Side-chain substitutions in a minibinder against Bacillus RNA polymerase factor sigma C

Target sequence: MKEYDKDQELEEIMHAYGDELVRLAYTYVKDADTAKEVVQNVFVTVYSKLHTFRKESSLKTWLYRITINKSKDYLKSWYVKNKESLASSHFEALQLSPSAESIVMNEQHALQVRQALFRLPKKYRTPVYLYYYEDFSVIEIAEILRTSTNTIKTRLRRGREKLKDLLQGVIE

Starting binder sequence: MTLEEFMKLMFELHGEELKKVISKAKDDEELDRKIFAFLQENGYSFEAMLLTPEQKKKLAKFIIEEEEKKKKKQ

Co-folded model of the target and the binder:
């Protein structure tokens, strides 16, 4: 694959997936600008590995996996930065900053559900988010998270139970 | 509001549209997700999250049955 074709393919991927990857990163870092920064770093990684990408999974699964890993890495790095100062990266990766308009809130109940979702431990939050908000099947979520479908089913059930507990205090 | 009262409300306000959503679902997982999306989009965000997959199936069955009754009376 020629380097010109690599640049074109990356641009197509960024256009097709940029917004949803920012939304995914946001569920971890809880900040829109940070989520965009994470996804910029994701696409740097994608560019370097695109030609060596193993087709053990779909492109979508691969992109989601990278984004989750980078988001977790950012959280670990953020903890280290709070103890020690690190040089910031002003990487304007490829001048393709997709608009991630994830907030259309005019209803108090929708806001309360989203707040409860963000209070959920990541173990349950990620499966619930992917299943209900991004319409992934249990099988697809199991592939993304590298675990069994039975584990995902259990995490979805427990995630819904925890959300019920969190929301009961608000409803009453 | 009881589940039965909510189901009656959904039929009265959204019966035809919700039947279309339900009819597109190919299995129980997709039904759960499609009803979730419908309820969230229509201002029923608590119910979308708090109704169990089984309760969403019950709602779906109710909507289909009531829409069929309505159609036969016409």
């Amino acid at each position: 694959m020629k380097e010109y074709d690599k640049d074109q393919e990356l641009e197509e991927i960024m256009h097709a997936y940029g917004d949803e990857l920012v939304r995914l990163a946001y569920t971890y870092v809880k900040d829109a600008d940070t989520a965009k920064e994470v996804v910029q770093n994701v696409f740097v990684t994608v560019y370097s590995k695109l030609h060596t990408f193993r087709k053990e999974s779909s492109l979508k699964t691969w992109l989601y996996r990278i984004t989750i890993n980078k988001s977790k890495d950012y959280l670990k790095s953020w903890y280290v930065k709070n103890k020690e100062s690190l040089a910031s990266s002003h990487f304007e990766a490829l001048q393709l900053s997709p608009s991630a308009e994830s907030i259309v809130m005019n209803e108090q109940h929708a806001l309360q559900v989203r707040q409860a979702l963000f209070r959920l431990p990541k173990k349950y939050r990620t499966p619930v988010y992917l299943y209900y908000y991004e319409d992934f099947s249990v099988i697809e979520i199991a592939e993304i998270l590298r675990t069994s479908t039975n584990t995902i089913k259990t995490r979805l059930r427990r995630g819904r139970e925890k959300l019920k507990d969190l929301l009961q205090g608000v409803i009453e | 509001m009881t589940l039965e009262e909510f189901m009656k409300l959904m039929f009265e306000l959204h019966g035809e549209e919700l039947k279309k959503v339900i009819s597109k679902a190919k299995d129980d997982e997709e039904l759960d997700r499609k009803i979730f999306a419908f309820l969230q989009e229509n201002g029923y965000s608590f119910e979308a999250m708090l109704l169990t997959p089984e309760q969403k199936k019950k709602l779906a069955k109710f909507i289909i049955e009531e829409e069929e009754k309505k159609k036969k009376k016409q």

The site on sigma C comprised hydrophobic side chains (Val113, Leu163, Leu167, Ile171) beside His109, a run of tyrosines (Tyr131 to Tyr133), and nearby Asp135, Val138 and Arg160. Helix 2 of the 74-residue binder lay against the tyrosines, and helix 3 against the hydrophobic patch. Below, residues numbered above 100 are the target's and all others the binder's. All structures and effects were computed, and none was confirmed by experiment. Each step altered the template, meaning the best design so far.

The first step, Glu29→Leu + Met49→Phe, was predicted to destabilize the complex severely. Glu29 in helix 2 had hydrogen-bonded to Tyr131 and the backbone of Val138, while Met49 in helix 3 had rested on Val113, Leu163 and Leu167. The variant could not be placed reliably on the target. Leucine has no polar tip and phenylalanine lacks methionine's flexibility, so either might have been responsible.

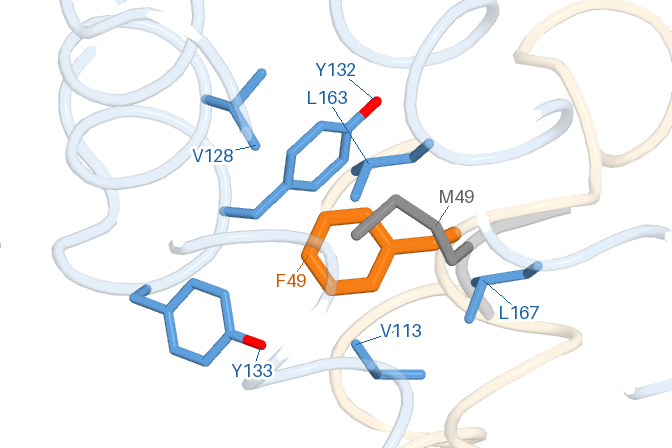
Met49→Phe near target Val113, Leu163 and Leu167, with the old side chain in gray, the new one in orange and target residues in blue. Dashes in these pictures mark polar contacts in a single prediction; the text counts only contacts that most of the models share.

Asp32→Glu + Arg33→Lys ranked lower than the template. In helix 2, Asp32 had hydrogen-bonded to Tyr131 and Tyr132, and Arg33 had formed a salt bridge with Asp135. Both substitutions preserved charge, yet the binding mode became uncertain, suggesting that length or shape mattered at one or both positions.

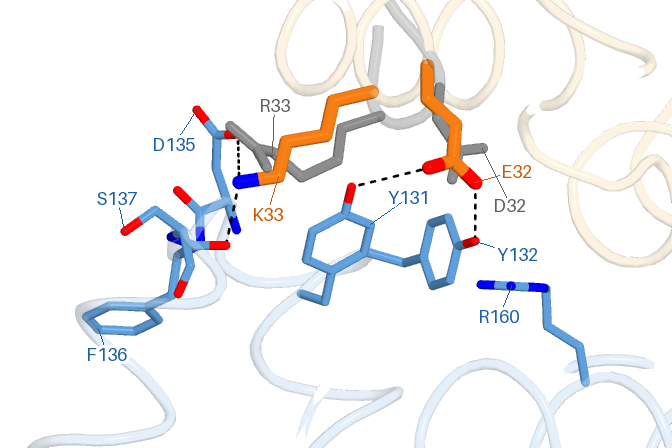
Asp32→Glu + Arg33→Lys near target Tyr131, Tyr132 and Asp135.

With Phe46→Ala, the modelled interface improved. This helix 3 phenylalanine had touched His109, Gln112, Val113, Leu167 and Ile171, whereas alanine reached only His109. The hydrogen bond from Gln40 to Tyr133 and the contact of Ser45 with His109 also disappeared. Lost contacts do not explain a gain, but the ring may have been too bulky for the helix to settle comfortably. The Ala46 variant became the template.

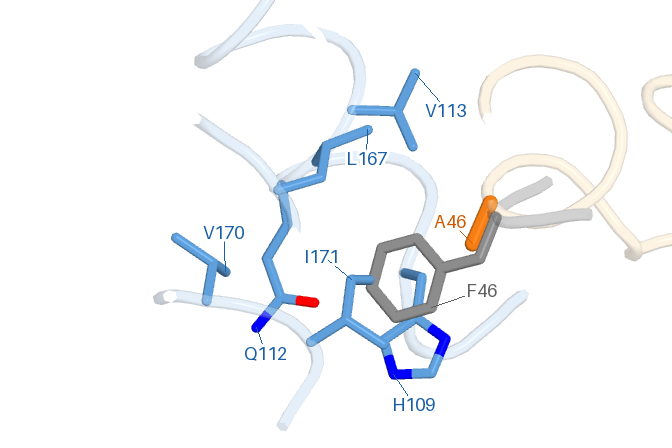
Phe46→Ala among target His109, Val113, Leu167 and Ile171.

The predicted effect of Ser45→Asn + Ala46→Gln was negative. Asn45 still touched Ala110 but lacked the hydrogen bond that serine had made to Glu107. Gln46 added Val113, Val170 and a hydrogen bond to Gln112, and the binder's N-terminal region reached Ile171 and Glu172. Met49, however, lost Leu167. The new contacts may have come at the cost of a poorer fit along helix 3.

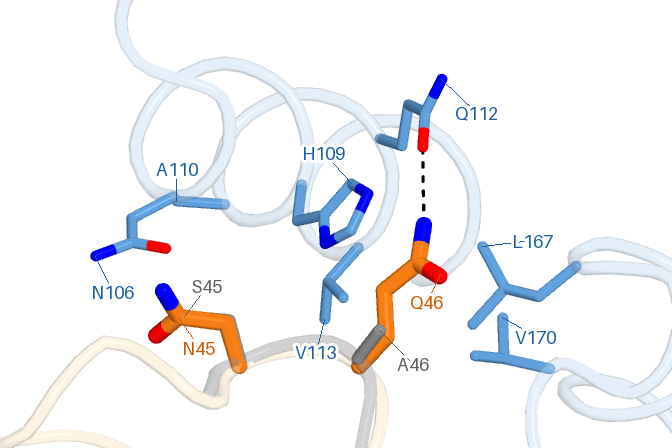
Ser45→Asn + Ala46→Gln near target His109, Ala110, Gln112 and Val170.

Asp32→Tyr ranked far lower, and no dependable arrangement of the two chains emerged. A large ring had replaced the small carboxylate that bonded to Tyr131 and Tyr132. Tyrosine can also form hydrogen bonds, but its hydroxyl probably lay too far from the backbone to reproduce them.

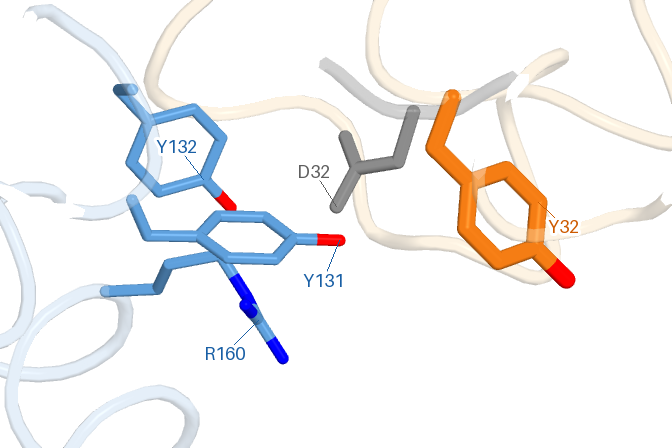
Asp32→Tyr beside target Tyr131, Tyr132 and Arg160.

Met10→Ile + Gln40→Tyr left the ranking essentially unchanged. Position 10, in helix 1, had no consistent contact with the target as either residue. Tyr40 in helix 2 leaned on Tyr133 as glutamine had, so an aromatic ring appeared acceptable there. Neither substitution was retained.

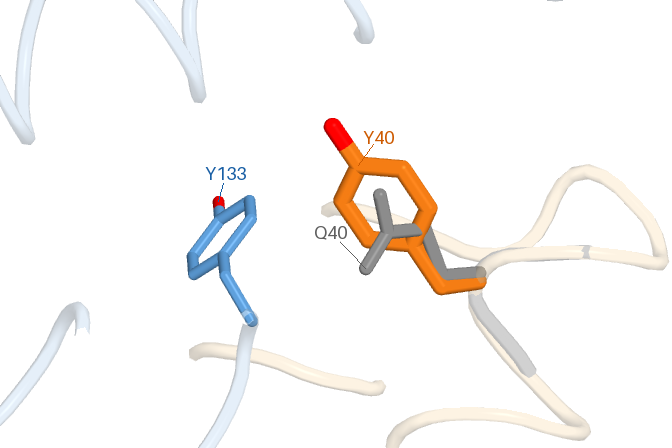
Gln40→Tyr next to target Tyr133.

The predicted effect of Ala46→Leu was neutral. Leucine kept the contact with His109 and extended to Leu167 and Ile171, which suited its hydrophobic character. The position evidently had room for it, but the added packing brought no clear advantage, and the template kept alanine.

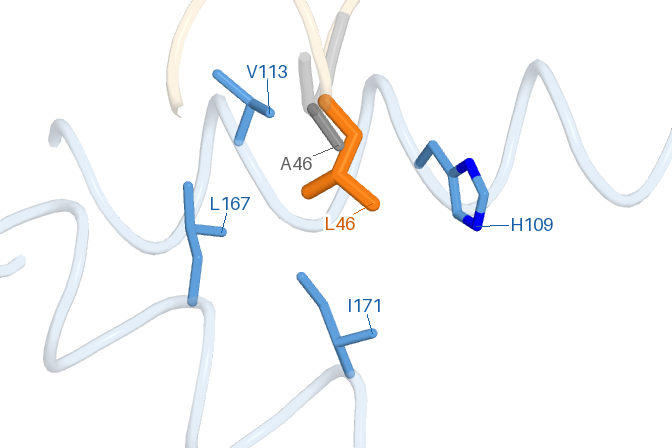
Ala46→Leu near target His109, Leu167 and Ile171.

Asp32→Leu was predicted to destabilize the complex greatly, leaving the binder's position unresolved. Leucine branches much as aspartate does but carries no charge and cannot accept hydrogen bonds from tyrosine hydroxyls. A roughly similar shape therefore seemed insufficient here.

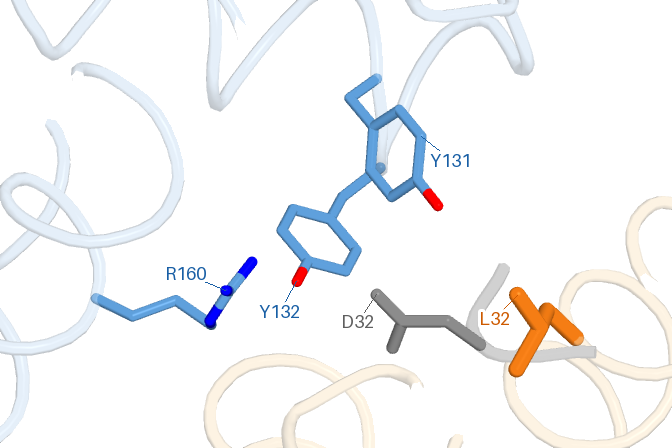
Asp32→Leu beside target Tyr131, Tyr132 and Arg160.

Ala46→Leu + Ile64→Val ranked about level with the template. Leu46 touched His109 and, unlike alanine, Ile171. Position 64 in helix 4 stayed clear of the target before and after shortening. The result matched that of Leu46 alone, and the pair was not adopted.

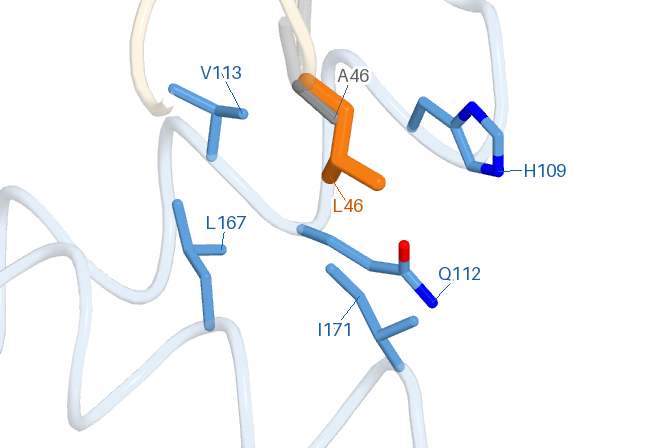
Ala46→Leu with target His109, Val113 and Ile171.

With Asp32→Glu + Leu50→Phe, the modelled interface deteriorated sharply, and the variant had no well-defined placement. Leu50 in helix 3 had lain against Lys164 and Leu167, where a ring might have been too large. Glutamate also lengthened the side chain that had bonded to the tyrosines, so the loss could not be assigned to either substitution.

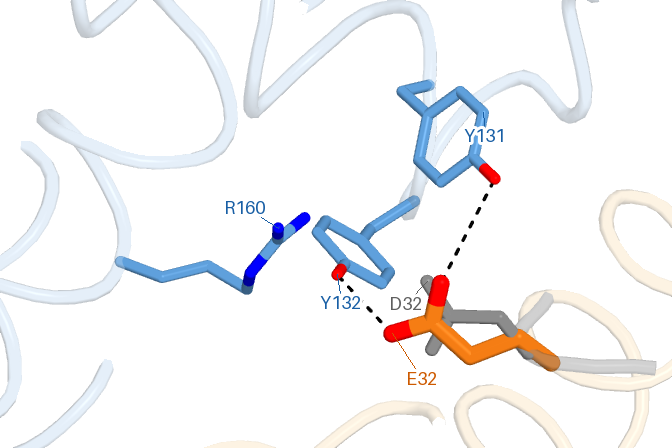
Asp32→Glu beside target Tyr131, Tyr132 and Arg160.

Leu13→Lys + Ala46→Leu was predicted to stabilize the complex. Leu46 again added Leu167 and Ile171 to the His109 contact, while Asp32 gave up its hydrogen bond to Tyr131 and kept the one to Tyr132. Because Leu46 alone had been neutral, the comparison pointed to Lys13, at least in combination with it. Neither leucine nor lysine at this helix 1 position held a contact with the target, so the contacts did not account for the gain. A charged residue may simply have suited that part of the binder better. Both substitutions entered the template.

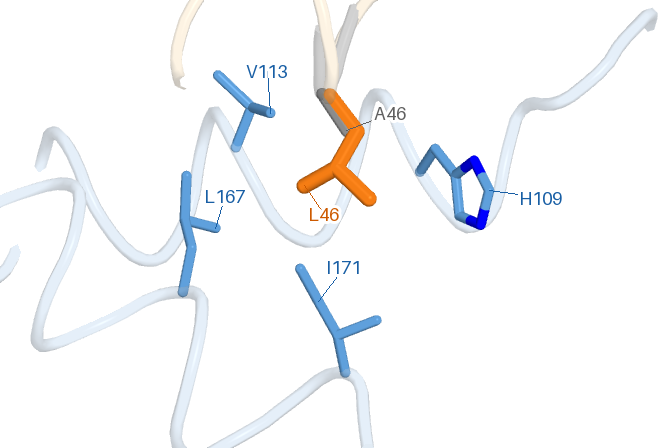
Ala46→Leu among target His109, Val113, Leu167 and Ile171.

Arg33→Met + Leu46→Val had a strongly negative predicted effect. Methionine still lay along Tyr131 and Asp135 but, being uncharged, could not form the salt bridge. Val46 traded Leu167 and Ile171 for Val113 and Val170, and Met49 lost Leu167. New hydrogen bonds from Glu29 to the Val138 backbone and from Asp32 to Tyr131 did not compensate. The missing charge, the altered packing or both could have caused the decline.

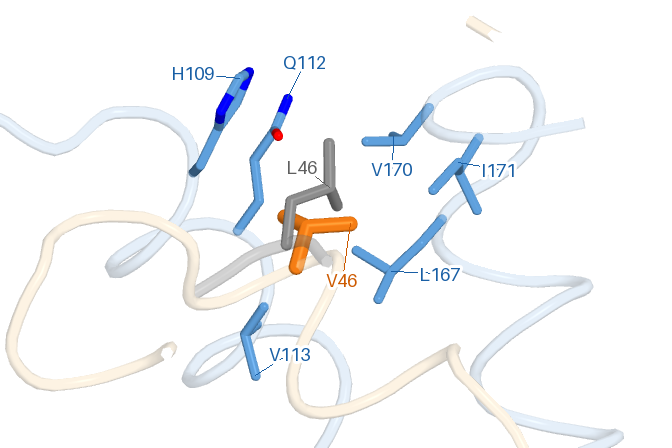
Leu46→Val near target His109, Val113 and Val170.

Glu29→Leu on its own ranked much lower. The hydrogen bond from the binder's backbone to Tyr131 survived, as it needed no particular side chain, but the contact with Val138 vanished. In some models glutamate had also bonded to the Val138 backbone, so this spot probably favored a polar side chain despite the neighboring valine. This substitution could have been enough to explain the loss in the first step.

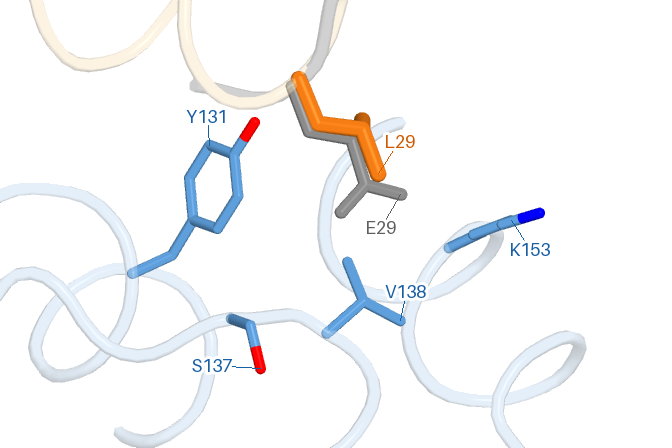
Glu29→Leu near target Tyr131, Ser137 and Val138.

The modelled interface deteriorated greatly with Asp32→Gln, and the binder could not be positioned with any certainty. Glutamine could in principle have replaced aspartate's hydrogen bond to Tyr132, but it is longer and neutral. Taken with the tyrosine, leucine and glutamate variants, this suggested a need for both short reach and negative charge.

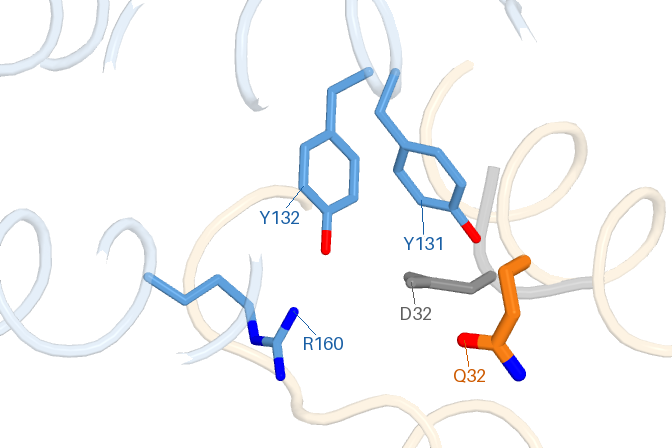
Asp32→Gln beside target Tyr131, Tyr132 and Arg160.

Leu46→Glu + Pro53→Lys was predicted to destabilize the complex substantially. Glu46 brought a charge into hydrophobic surroundings and shifted from Leu167 and Ile171 to Val113 and Val170, while Met49 again lost Leu167. In helix 4, Pro53 had rested against Arg160, but lysine made no lasting contact and may have been repelled by it. Additional contacts from Phe6, Asp32 and Glu47 did not offset these changes, whose separate effects remained unknown.

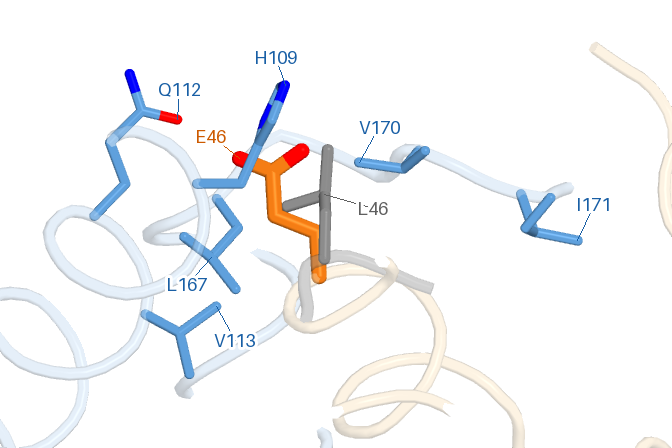
Leu46→Glu near target His109, Val113 and Val170.

The best design overall carried Leu13→Lys + Phe46→Leu, the latter reached by way of alanine. It ranked far higher than the starting binder, and its interface was predicted with confidence.

Final binder sequence: MTLEEFMKLMFEKHGEELKKVISKAKDDEELDRKIFAFLQENGYSLEAMLLTPEQKKKLAKFIIEEEEKKKKKQ

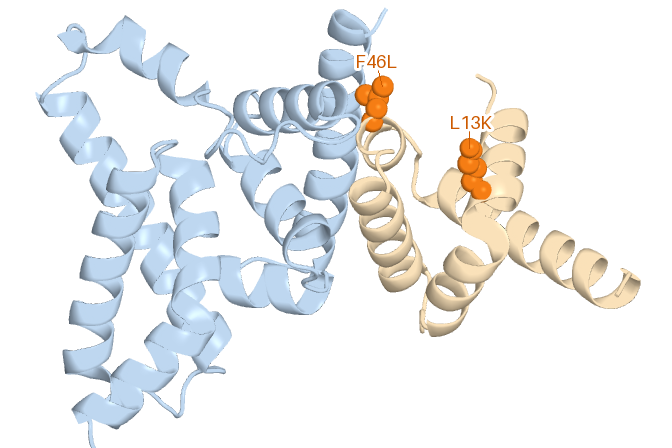
The whole final complex, with the target in pale blue, the binder in pale orange and the side chains that differ from the start as orange spheres.

On helix 2, the predictions favored a precise polar arrangement: glutamate at 29 beside Tyr131 and Val138, aspartate at 32 bonded to Tyr132, and arginine at 33 paired with Asp135. Leucine at 29 and every replacement at 32 ranked lower, although Glu32 and the alternatives to Arg33 were tried only in pairs. Phe36, never varied, covered Tyr132 and Tyr133, while position 40 accepted glutamine or tyrosine.

On helix 3, the predictions favored alanine or leucine over phenylalanine at 46, with Met49 and Leu50 against the patch around Leu167. Pro53 met Arg160 just beyond it, and Lys13 appeared helpful away from the interface. Glutamine, valine and glutamate at 46 each accompanied a lower rank and the loss of the Met49 contact with Leu167, though always alongside a second substitution. The models thus argued against disturbing the charged residues of helix 2 or adding bulk or polarity at the hydrophobic patch, even where doing so created more contacts.